# Design review: a minibinder against Acidaminobacter thioredoxin

Target, thioredoxin from Acidaminobacter: MPNLMIPIESKAHLTQLLESEEILVVYFSSVDCSVCHSVRPKLEALLSEVPVKIAQVESTKFVDIAGQHLIFAMPTVLIFQEGKEILRESRFIDFQKIERLMSLAFD

Starting binder, 76 residues: MSDEERKLKILVLEEAAKELKALKDAGGDEDMARLIVEEIISNAYKIMKAKGYDPNEEMKKVEEEIRRLLKEYESQ

Predicted structure:
Amino acid sequence: MPNLMIPIESKAHLTQLLESEEILVVYFSSVDCSVCHSVRPKLEALLSEVPVKIAQVESTKFVDIAGQHLIFAMPTVLIFQEGKEILRESRFIDFQKIERLMSLAFD
Amino acid sequence: MSDEERKLKILVLEEAAKELKALKDAGGDEDMARLIVEEIISNAYKIMKAKGYDPNEEMKKVEEEIRRLLKEYESQ
């Protein structure tokens, strides 16, 4: 099954996912970001067989979440393990690095 | 200076360096490099304002270093 992104509805929603998921992928994007539109399907496809959730944060709507996580550029992919940030990729996303991290985490 | 403010300054500089390197590797031009740098600096100051940090001498040094990286990009 495709690993469809979960749109974040609130800061509490993201906090709940960070607490419940051993590994959580968080995708920061905005509707006016053309690069974000091309990256989103690539990330969903890359993680389609990986047992992780992908939370999507609309950064122009959730400025406080983006600020809390120090998001300087769009798109940004963060990966958390047990609530701690273990990967940060911005704008020019290194999909091989993400793939390698997922392989190590679920191997 | 707080641990969070120090982390912000480190991340801002690392992000700028990473994005300029990636842009050069992709064959991007100087106009794109300037836009990237201005966006990163602008977003860093927005985060500082939202968190109540005054721009200070250390952030100015980070901005100067980022602009030095941009000048290096433009000179190759």

The site centres on two target loops, one bearing Leu70 and Phe72, the other Arg91 and Phe92, with a strand carrying Arg88, Glu89 and Ser90. Two binder helices cover it. At the outset, the binder's Lys7, Leu11, Val12, Glu15 and Ile47 lie against the first loop, where Asn43 hydrogen-bonds to the backbone of Phe72. Its Glu19 and Glu39 form salt bridges with Arg91, Ala22 and Ile36 meet Phe92, and Lys18 engages the strand.

All structures and binding effects here are computed, not measured, and may be mistaken. Each design is built on, and compared with, the best so far, called the incumbent. Binder residues discussed are numbered 51 or lower, and target residues 59 or higher.

## 1. p.Glu19Arg

Under p.Glu19Arg, predicted binding to the target is far worse. Glu19, in the first helix, lies against the target's Arg91 and pairs with its charge. Arginine would turn that attraction into repulsion, which probably explains why no reliable complex emerges. The starting design remains the incumbent.

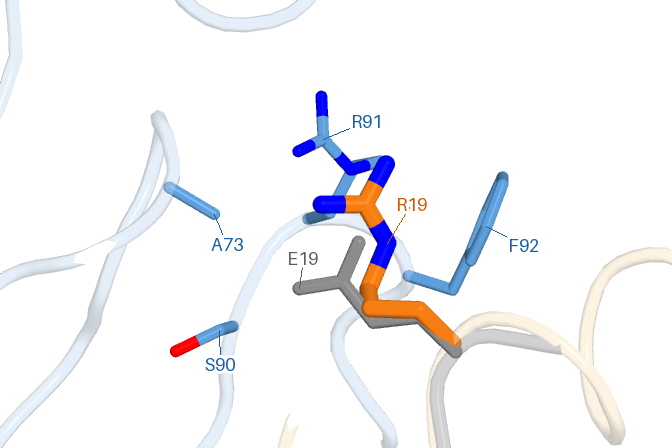
The p.Glu19Arg variant laid onto the earlier design's pose near Arg91 and Phe92, with the old side chain gray, the new one orange and target residues blue. Each close-up shows one of several predicted models, with close polar atoms joined by dashes; the text goes by what most predictions agree on, which may be fewer bonds.

## 2. p.Asn43Asp

Computed binding, given p.Asn43Asp, drops sharply. Asn43, in the second helix, touches the target's Phe72 and hydrogen-bonds to its backbone. Aspartate has nearly the same shape but lacks the amide donor and brings a charge beside a hydrophobic ring. Either could matter, though the complex is too uncertain to inspect. Asn43 stays.

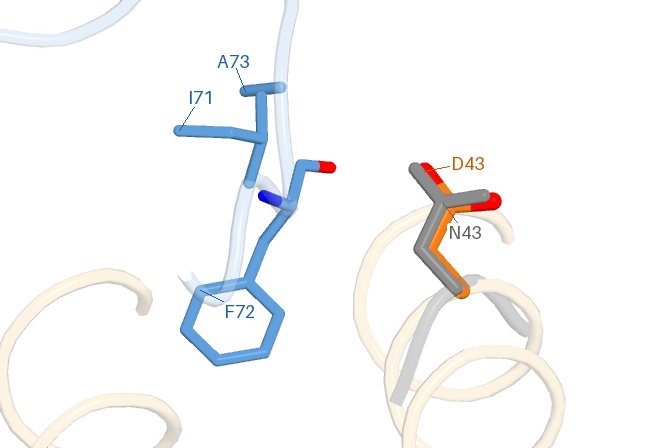
The p.Asn43Asp variant laid onto the earlier design's pose, beside target Ile71, Phe72 and Ala73.

## 3. p.Leu23Phe

In the p.Leu23Phe variant, the modelled interaction is weakened. Leu23, in the first helix, only grazes the target's Phe92, and the variant has no dependable placement on the target. A rigid ring may fit poorly where leucine sits, but the contacts cannot establish this. Leucine is kept.

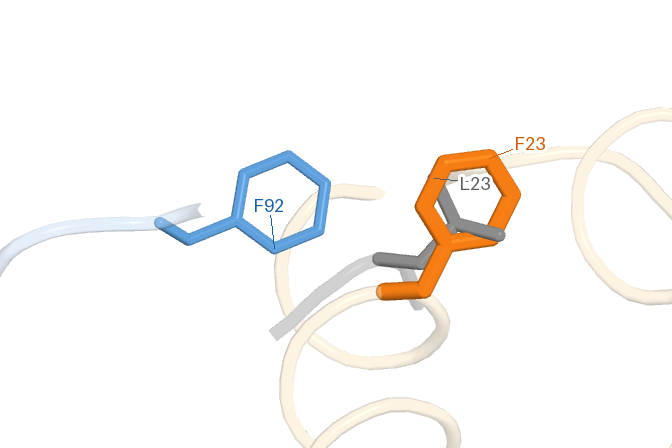
The p.Leu23Phe substitution beside target Phe92.

## 4. p.Leu8Ala + p.Leu23Lys + p.Ala44Val

Under p.Leu8Ala + p.Leu23Lys + p.Ala44Val, expected binding is much worse. All three original residues touch the target lightly: Leu8 at Leu70 and Phe72, Leu23 at Phe92, and Ala44 at Phe72. The set removes hydrophobic bulk, introduces a charge and adds a branched side chain. No convincing complex results, the blame cannot be apportioned, and none is retained.

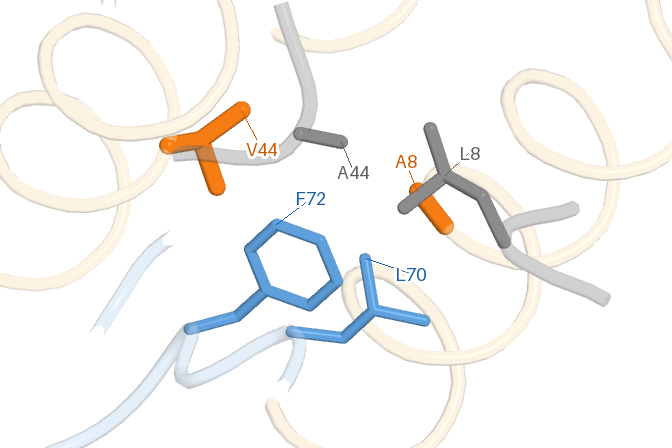
The p.Leu8Ala and p.Ala44Val substitutions near target Leu70 and Phe72.

## 5. p.Glu39Asp

Predicted binding, given p.Glu39Asp, rises. Both acids at this second-helix position form a salt bridge with the target's Arg91, and the binder's Lys18 loses its hydrogen bond to the Ser90 backbone. The shorter aspartate may hold the same charge with less flexibility, but the contacts themselves show no gain. This design becomes the incumbent.

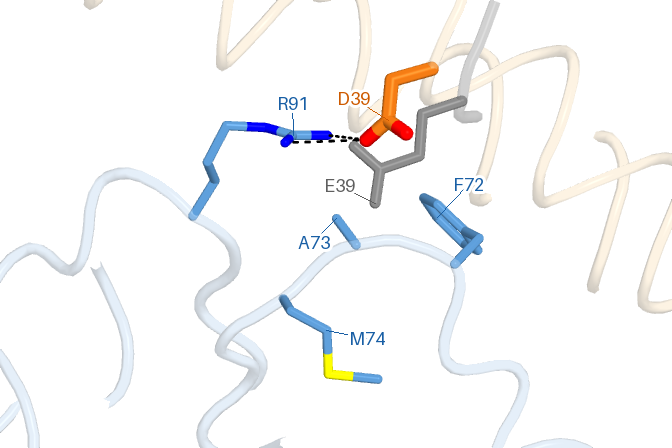
The p.Glu39Asp substitution with target Phe72, Ala73, Met74 and Arg91.

## 6. p.Ile47Val

In the p.Ile47Val variant, the computed interaction is strengthened. Valine keeps isoleucine's contacts with the target's Leu70 and Phe72 and also reaches Gly67. Nearby, the binder's Ala44 settles against Phe72 and Lys51 against Leu70, suggesting that a smaller side chain lets the second helix sit closer. Glu15 gains a hydrogen bond to Ser90, while Leu11 leaves Arg88 and Lys18 loses its salt bridge with Glu89. Val47 is carried forward.

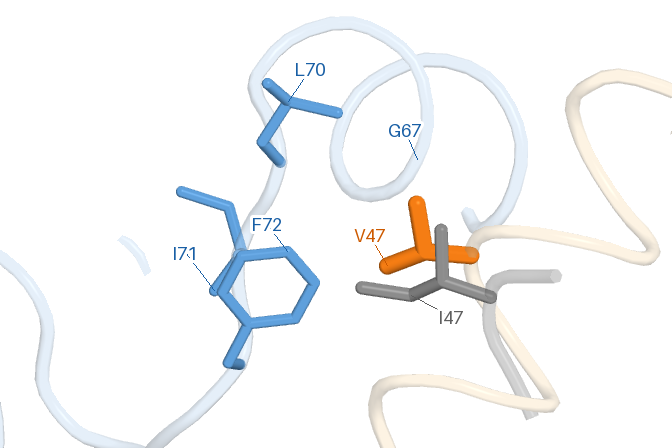
The p.Ile47Val substitution with target Gly67, Leu70, Ile71 and Phe72.

## 7. p.Leu8Ile

Under p.Leu8Ile, modelled binding is better. In the incumbent, Leu8 of the first helix rests on the target's Leu70 and Phe72, and isoleucine does likewise. The differences lie elsewhere: the binder's Ala50 meets Gly67, and Ala50 and Lys51 form hydrogen bonds with Gln68. Lys7 and Leu11 release Leu70, and Lys18 loses a hydrogen bond to the Arg88 backbone. The altered branching may reseat the binder a little. Ile8 joins the incumbent.

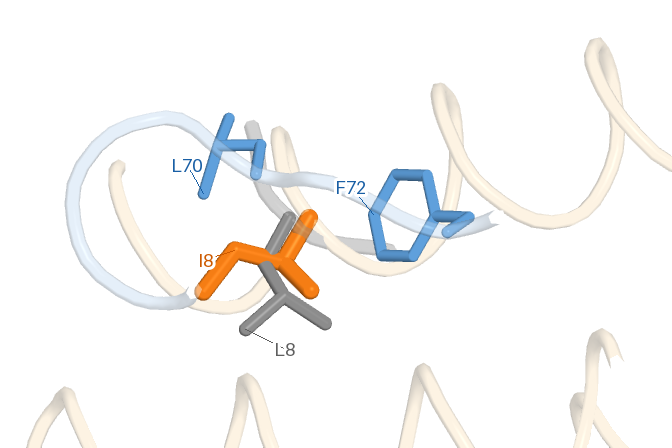
The p.Leu8Ile substitution beside target Leu70 and Phe72.

## 8. p.Val12Phe + p.Glu19Val + p.Ile36Trp

Expected binding, given p.Val12Phe + p.Glu19Val + p.Ile36Trp, drops steeply. Phe12 still meets the target's Phe72, and Trp36 still covers Arg91 and Phe92, but Val19 hardly reaches that pair and cannot form a salt bridge. Asp39 loses its bridge to Arg91 too, and Ile8 leaves Phe72, although Leu11 regains Leu70. Leaving Arg91 without its acidic partners is a plausible cause, as is crowding by the new rings. The whole set is discarded.

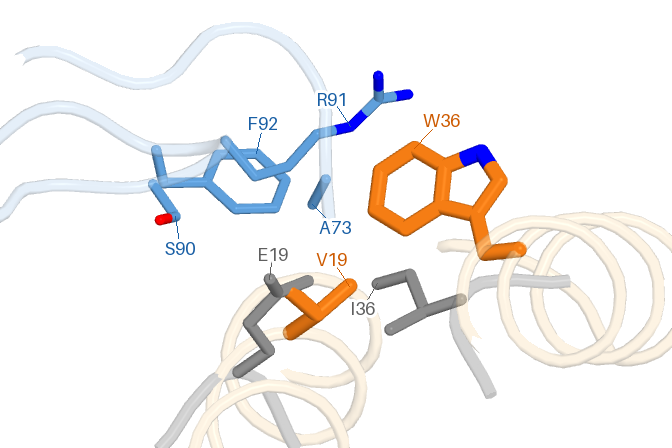
The p.Glu19Val and p.Ile36Trp substitutions with target Ala73, Ser90, Arg91 and Phe92.

## 9. p.Asp39Glu

In the p.Asp39Glu variant, the predicted interaction is essentially preserved. The restored glutamate keeps the salt bridge with the target's Arg91 and adds a hydrogen bond to the Met74 backbone, with no evident net benefit. Aspartate's advantage in design 5 therefore seems to depend on its surroundings. The incumbent keeps Asp39.

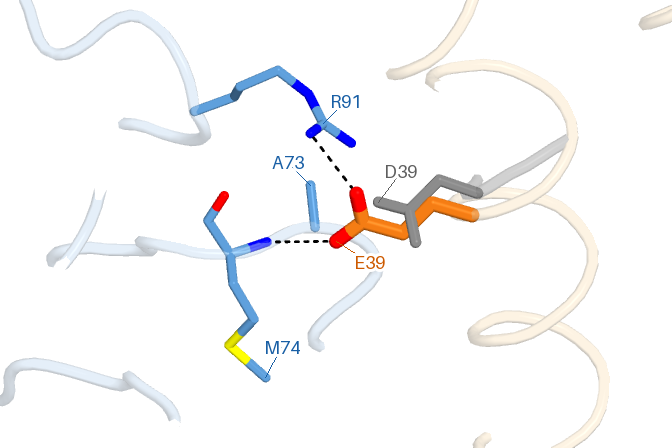
The p.Asp39Glu substitution with target Ala73, Met74 and Arg91.

## 10. p.Val47Ala

Under p.Val47Ala, computed binding is worse. Valine sits firmly against the target's Leu70 and Phe72, whereas alanine only brushes them and Gly67. The binder's Ile8 also loses Phe72. Read with design 6, this suggests a size optimum, with isoleucine somewhat large and alanine too small to fill the space. Val47 stays.

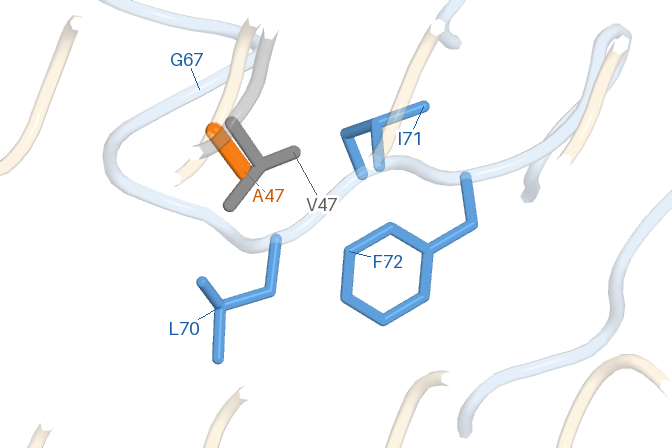
The p.Val47Ala substitution with target Gly67, Leu70, Ile71 and Phe72.

## 11. p.Leu23Ser

Modelled binding, given p.Leu23Ser, falls a long way. Both residues merely skim the target's Phe92, and the binder's Ile36 loses contact with Arg91. So modest a change in contacts hardly explains the result. Since phenylalanine also fares poorly here, leucine's size and shape may support the binder's own helix packing. The incumbent is unchanged.

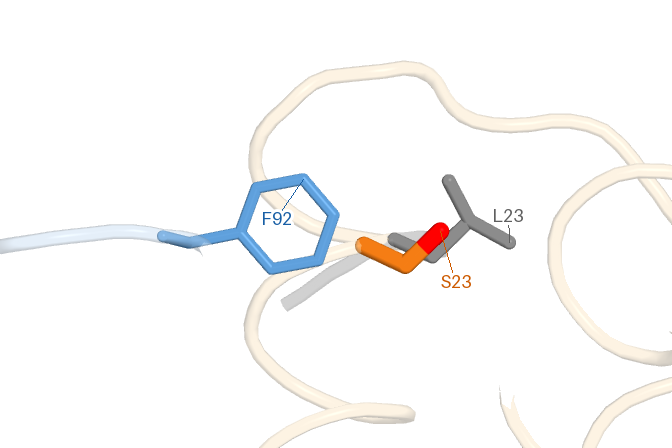
The p.Leu23Ser substitution beside target Phe92.

## 12. p.Leu11Val + p.Lys24Arg + p.Ala26Arg

In the p.Leu11Val + p.Lys24Arg + p.Ala26Arg variant, the predicted interaction is stronger. All three lie in the first helix. Where Leu11 meets only the target's Phe72, Val11 also reaches Leu70 and Arg88. Arg26 lies against Phe92, which alanine does not reach, and arginine is well suited to an aromatic face. Position 24 makes no lasting target contact either way.

Elsewhere, the binder's Lys7 returns to Leu70, and Lys18 recovers its bonds to the Arg88 backbone and Glu89. Ile8 leaves Leu70, and Ala50 lets go of Gly67 and Gln68. No single substitution can take the credit, and all three enter the incumbent.

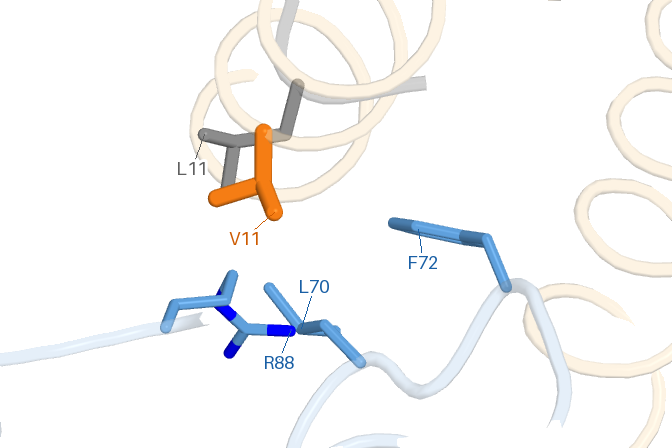
The p.Leu11Val substitution with target Leu70, Phe72 and Arg88.

## 13. p.Asp39Glu

Under p.Asp39Glu, now made on the new incumbent, expected binding is worse. The salt bridge with the target's Arg91 persists, but the Met74 hydrogen bond of design 9 does not appear, and the binder's Ile8 loses Phe72. The longer acid may shift the binder in this background. Across the comparisons, aspartate matches or beats glutamate, and it stays.

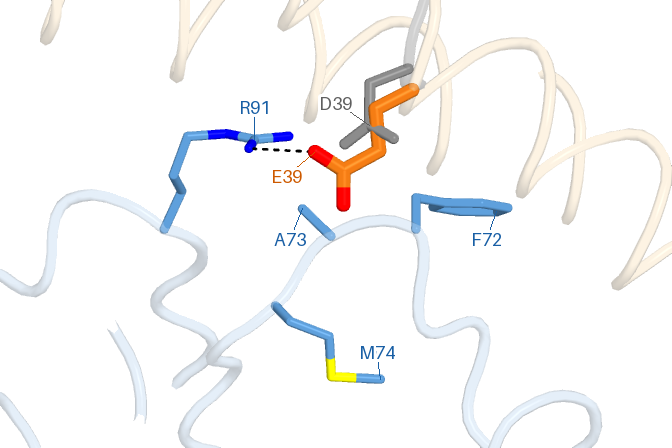
The p.Asp39Glu substitution with target Phe72, Ala73, Met74 and Arg91.

## 14. p.Val12Ala

Computed binding, given p.Val12Ala, drops. Alanine still touches the target's Phe72, but the binder's Ile8 and Glu15, a helical turn to either side, both lose that ring. Lys18 also loses its salt bridge with Glu89. Valine's bulk seems to help seat this stretch of the first helix, and it is retained.

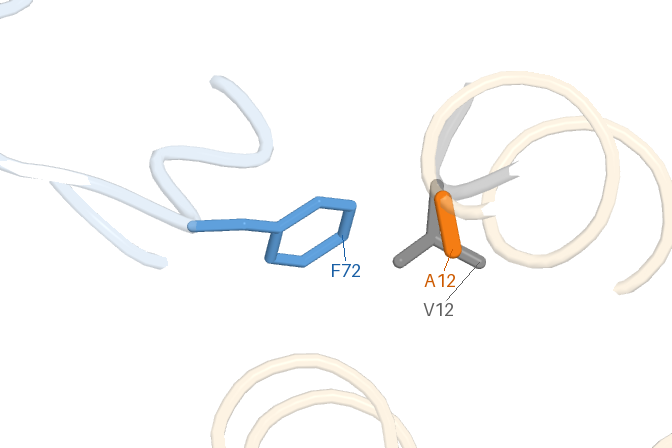
The p.Val12Ala substitution beside target Phe72.

## 15. p.Asp39Asn

In the p.Asp39Asn variant, the modelled interaction is weakened. Asparagine matches aspartate in size but is neutral, and the salt bridge with the target's Arg91 gives way to a hydrogen bond. With no other contact changing, the charge itself appears to matter. The incumbent keeps its acid.

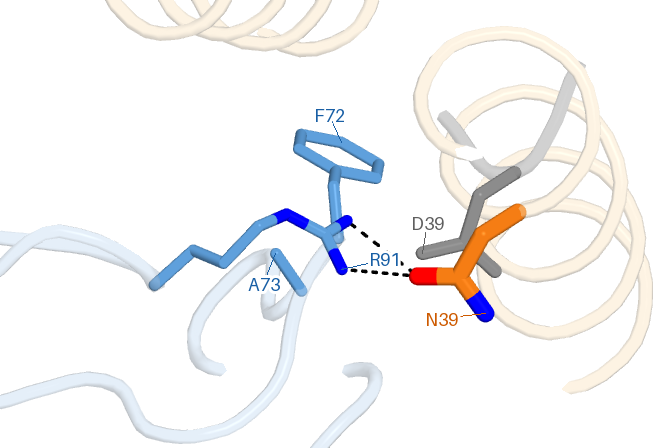
The p.Asp39Asn substitution with target Phe72, Ala73 and Arg91.

## 16. p.Asn43Phe

Under p.Asn43Phe, predicted binding is far worse. The ring spreads across the target's Ser59, Ala66, Ile71, Phe72 and Met74, but cannot hydrogen-bond to the Phe72 backbone. The binder's Glu15 moves from Phe72 to Ala73, Lys51 meets Gly67, and Lys18 trades its bonds with Arg88 and Glu89 for one with Ser90. As aspartate also does badly, the position probably needs a compact, neutral hydrogen-bonding group more than broad contact. Asn43 remains.

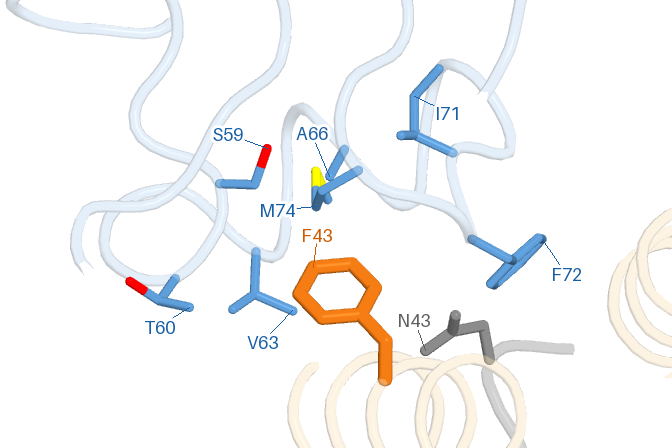
The p.Asn43Phe substitution with target Ser59, Ala66, Ile71, Phe72 and Met74.

## 17. p.Arg26Pro

Expected binding, given p.Arg26Pro, drops heavily. Proline gives up arginine's contact with the target's Phe92 and, lacking a backbone NH, may distort the first helix. Distant changes fit that reading: the binder's Val11 leaves Leu70, Glu15 leaves Phe72, and Lys18 loses the Arg88 backbone. Ile8 regains Leu70, while Lys7 pairs with Glu85 but nears the like-charged Arg88. Arg26 is kept, though this comparison cannot separate its contact from helix geometry.

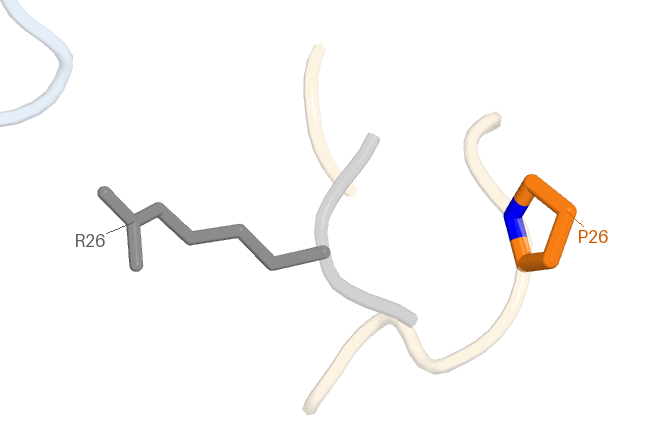
The p.Arg26Pro substitution, with the old binder laid onto the new pose and no target residue close enough to draw.

## 18. p.Ile40Gln

In the p.Ile40Gln variant, the computed interaction is greatly weakened. Ile40, in the second helix, has only glancing contact with the target's Phe72 and Arg91, yet the variant yields no trustworthy complex. A polar amide may upset hydrophobic packing beneath the interface, although the contacts do not show this. Isoleucine stays.

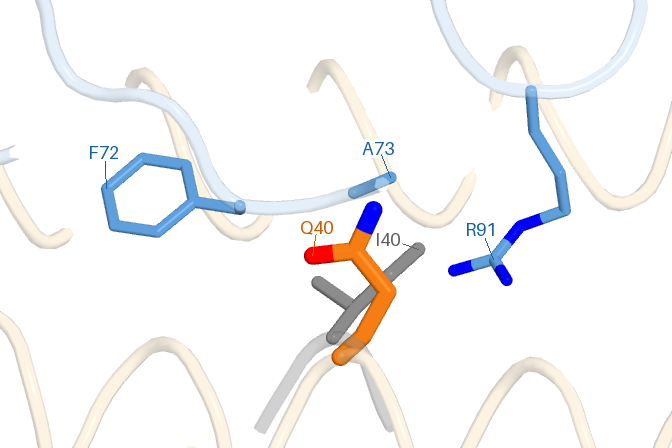
The p.Ile40Gln substitution with target Phe72, Ala73 and Arg91.

## 19. p.Ile36Gln

Under p.Ile36Gln, modelled binding is much worse. Glutamine meets the target's Arg91 and Phe92 as isoleucine does, and the only contact lost is between the binder's Glu15 and Phe72. A flexible polar side chain is probably a poorer cover for the ring and the arginine's aliphatic stem. The substitution is not adopted.

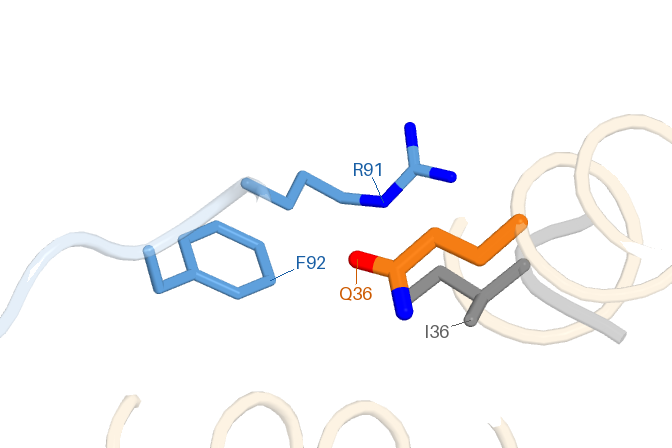
The p.Ile36Gln substitution with target Arg91 and Phe92.

## The resulting binder

The best overall is design 12: MSDEERKIKIVVLEEAAKELKALRDRGGDEDMARLIVEDIISNAYKVMKAKGYDPNEEMKKVEEEIRRLLKEYESQ

Relative to the start, it carries p.Leu8Ile + p.Leu11Val + p.Lys24Arg + p.Ala26Arg + p.Glu39Asp + p.Ile47Val. Its predicted binding is far better, and its interface is modelled with confidence.

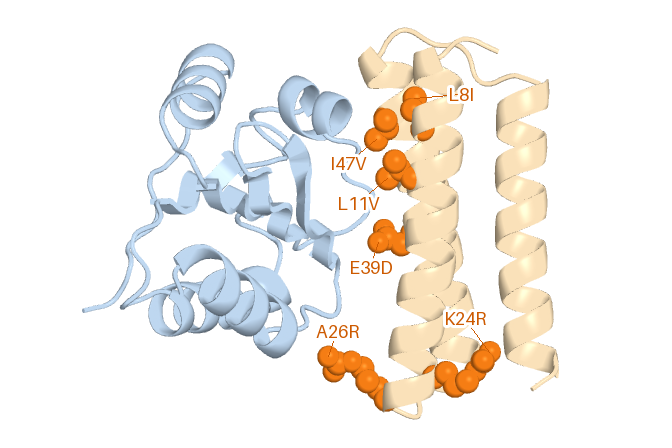
The final complex, with the target pale blue, the binder pale orange and side chains that differ from the start as orange spheres.

## What this target wants

Around the target's Leu70 and Phe72, the predictions favor compact, branched hydrophobic residues: the binder's Ile8, Val12 and Val47, with Val11 supported only as part of a set. They also favor Asn43, hydrogen-bonded to the Phe72 backbone.

At the target's Arg91, they favor acidic partners, Glu19 and Asp39, with glutamate at 39 tolerated in one background. Near Arg91 and Phe92, they favor aliphatic Leu23, Ile36 and Ile40, even where direct contact is light. Arg26 on Phe92 and Lys18 along the strand complete the modelled interface, though neither has its contribution isolated.

The predictions argue against a positive charge at binder position 19, neutralizing 39, replacing Asn43, shrinking 12 or 47 to alanine, polar residues at 23, 36 or 40, and proline at 26. No design that adds an aromatic ring improves predicted binding, so close fit and matched charge look more promising than added bulk.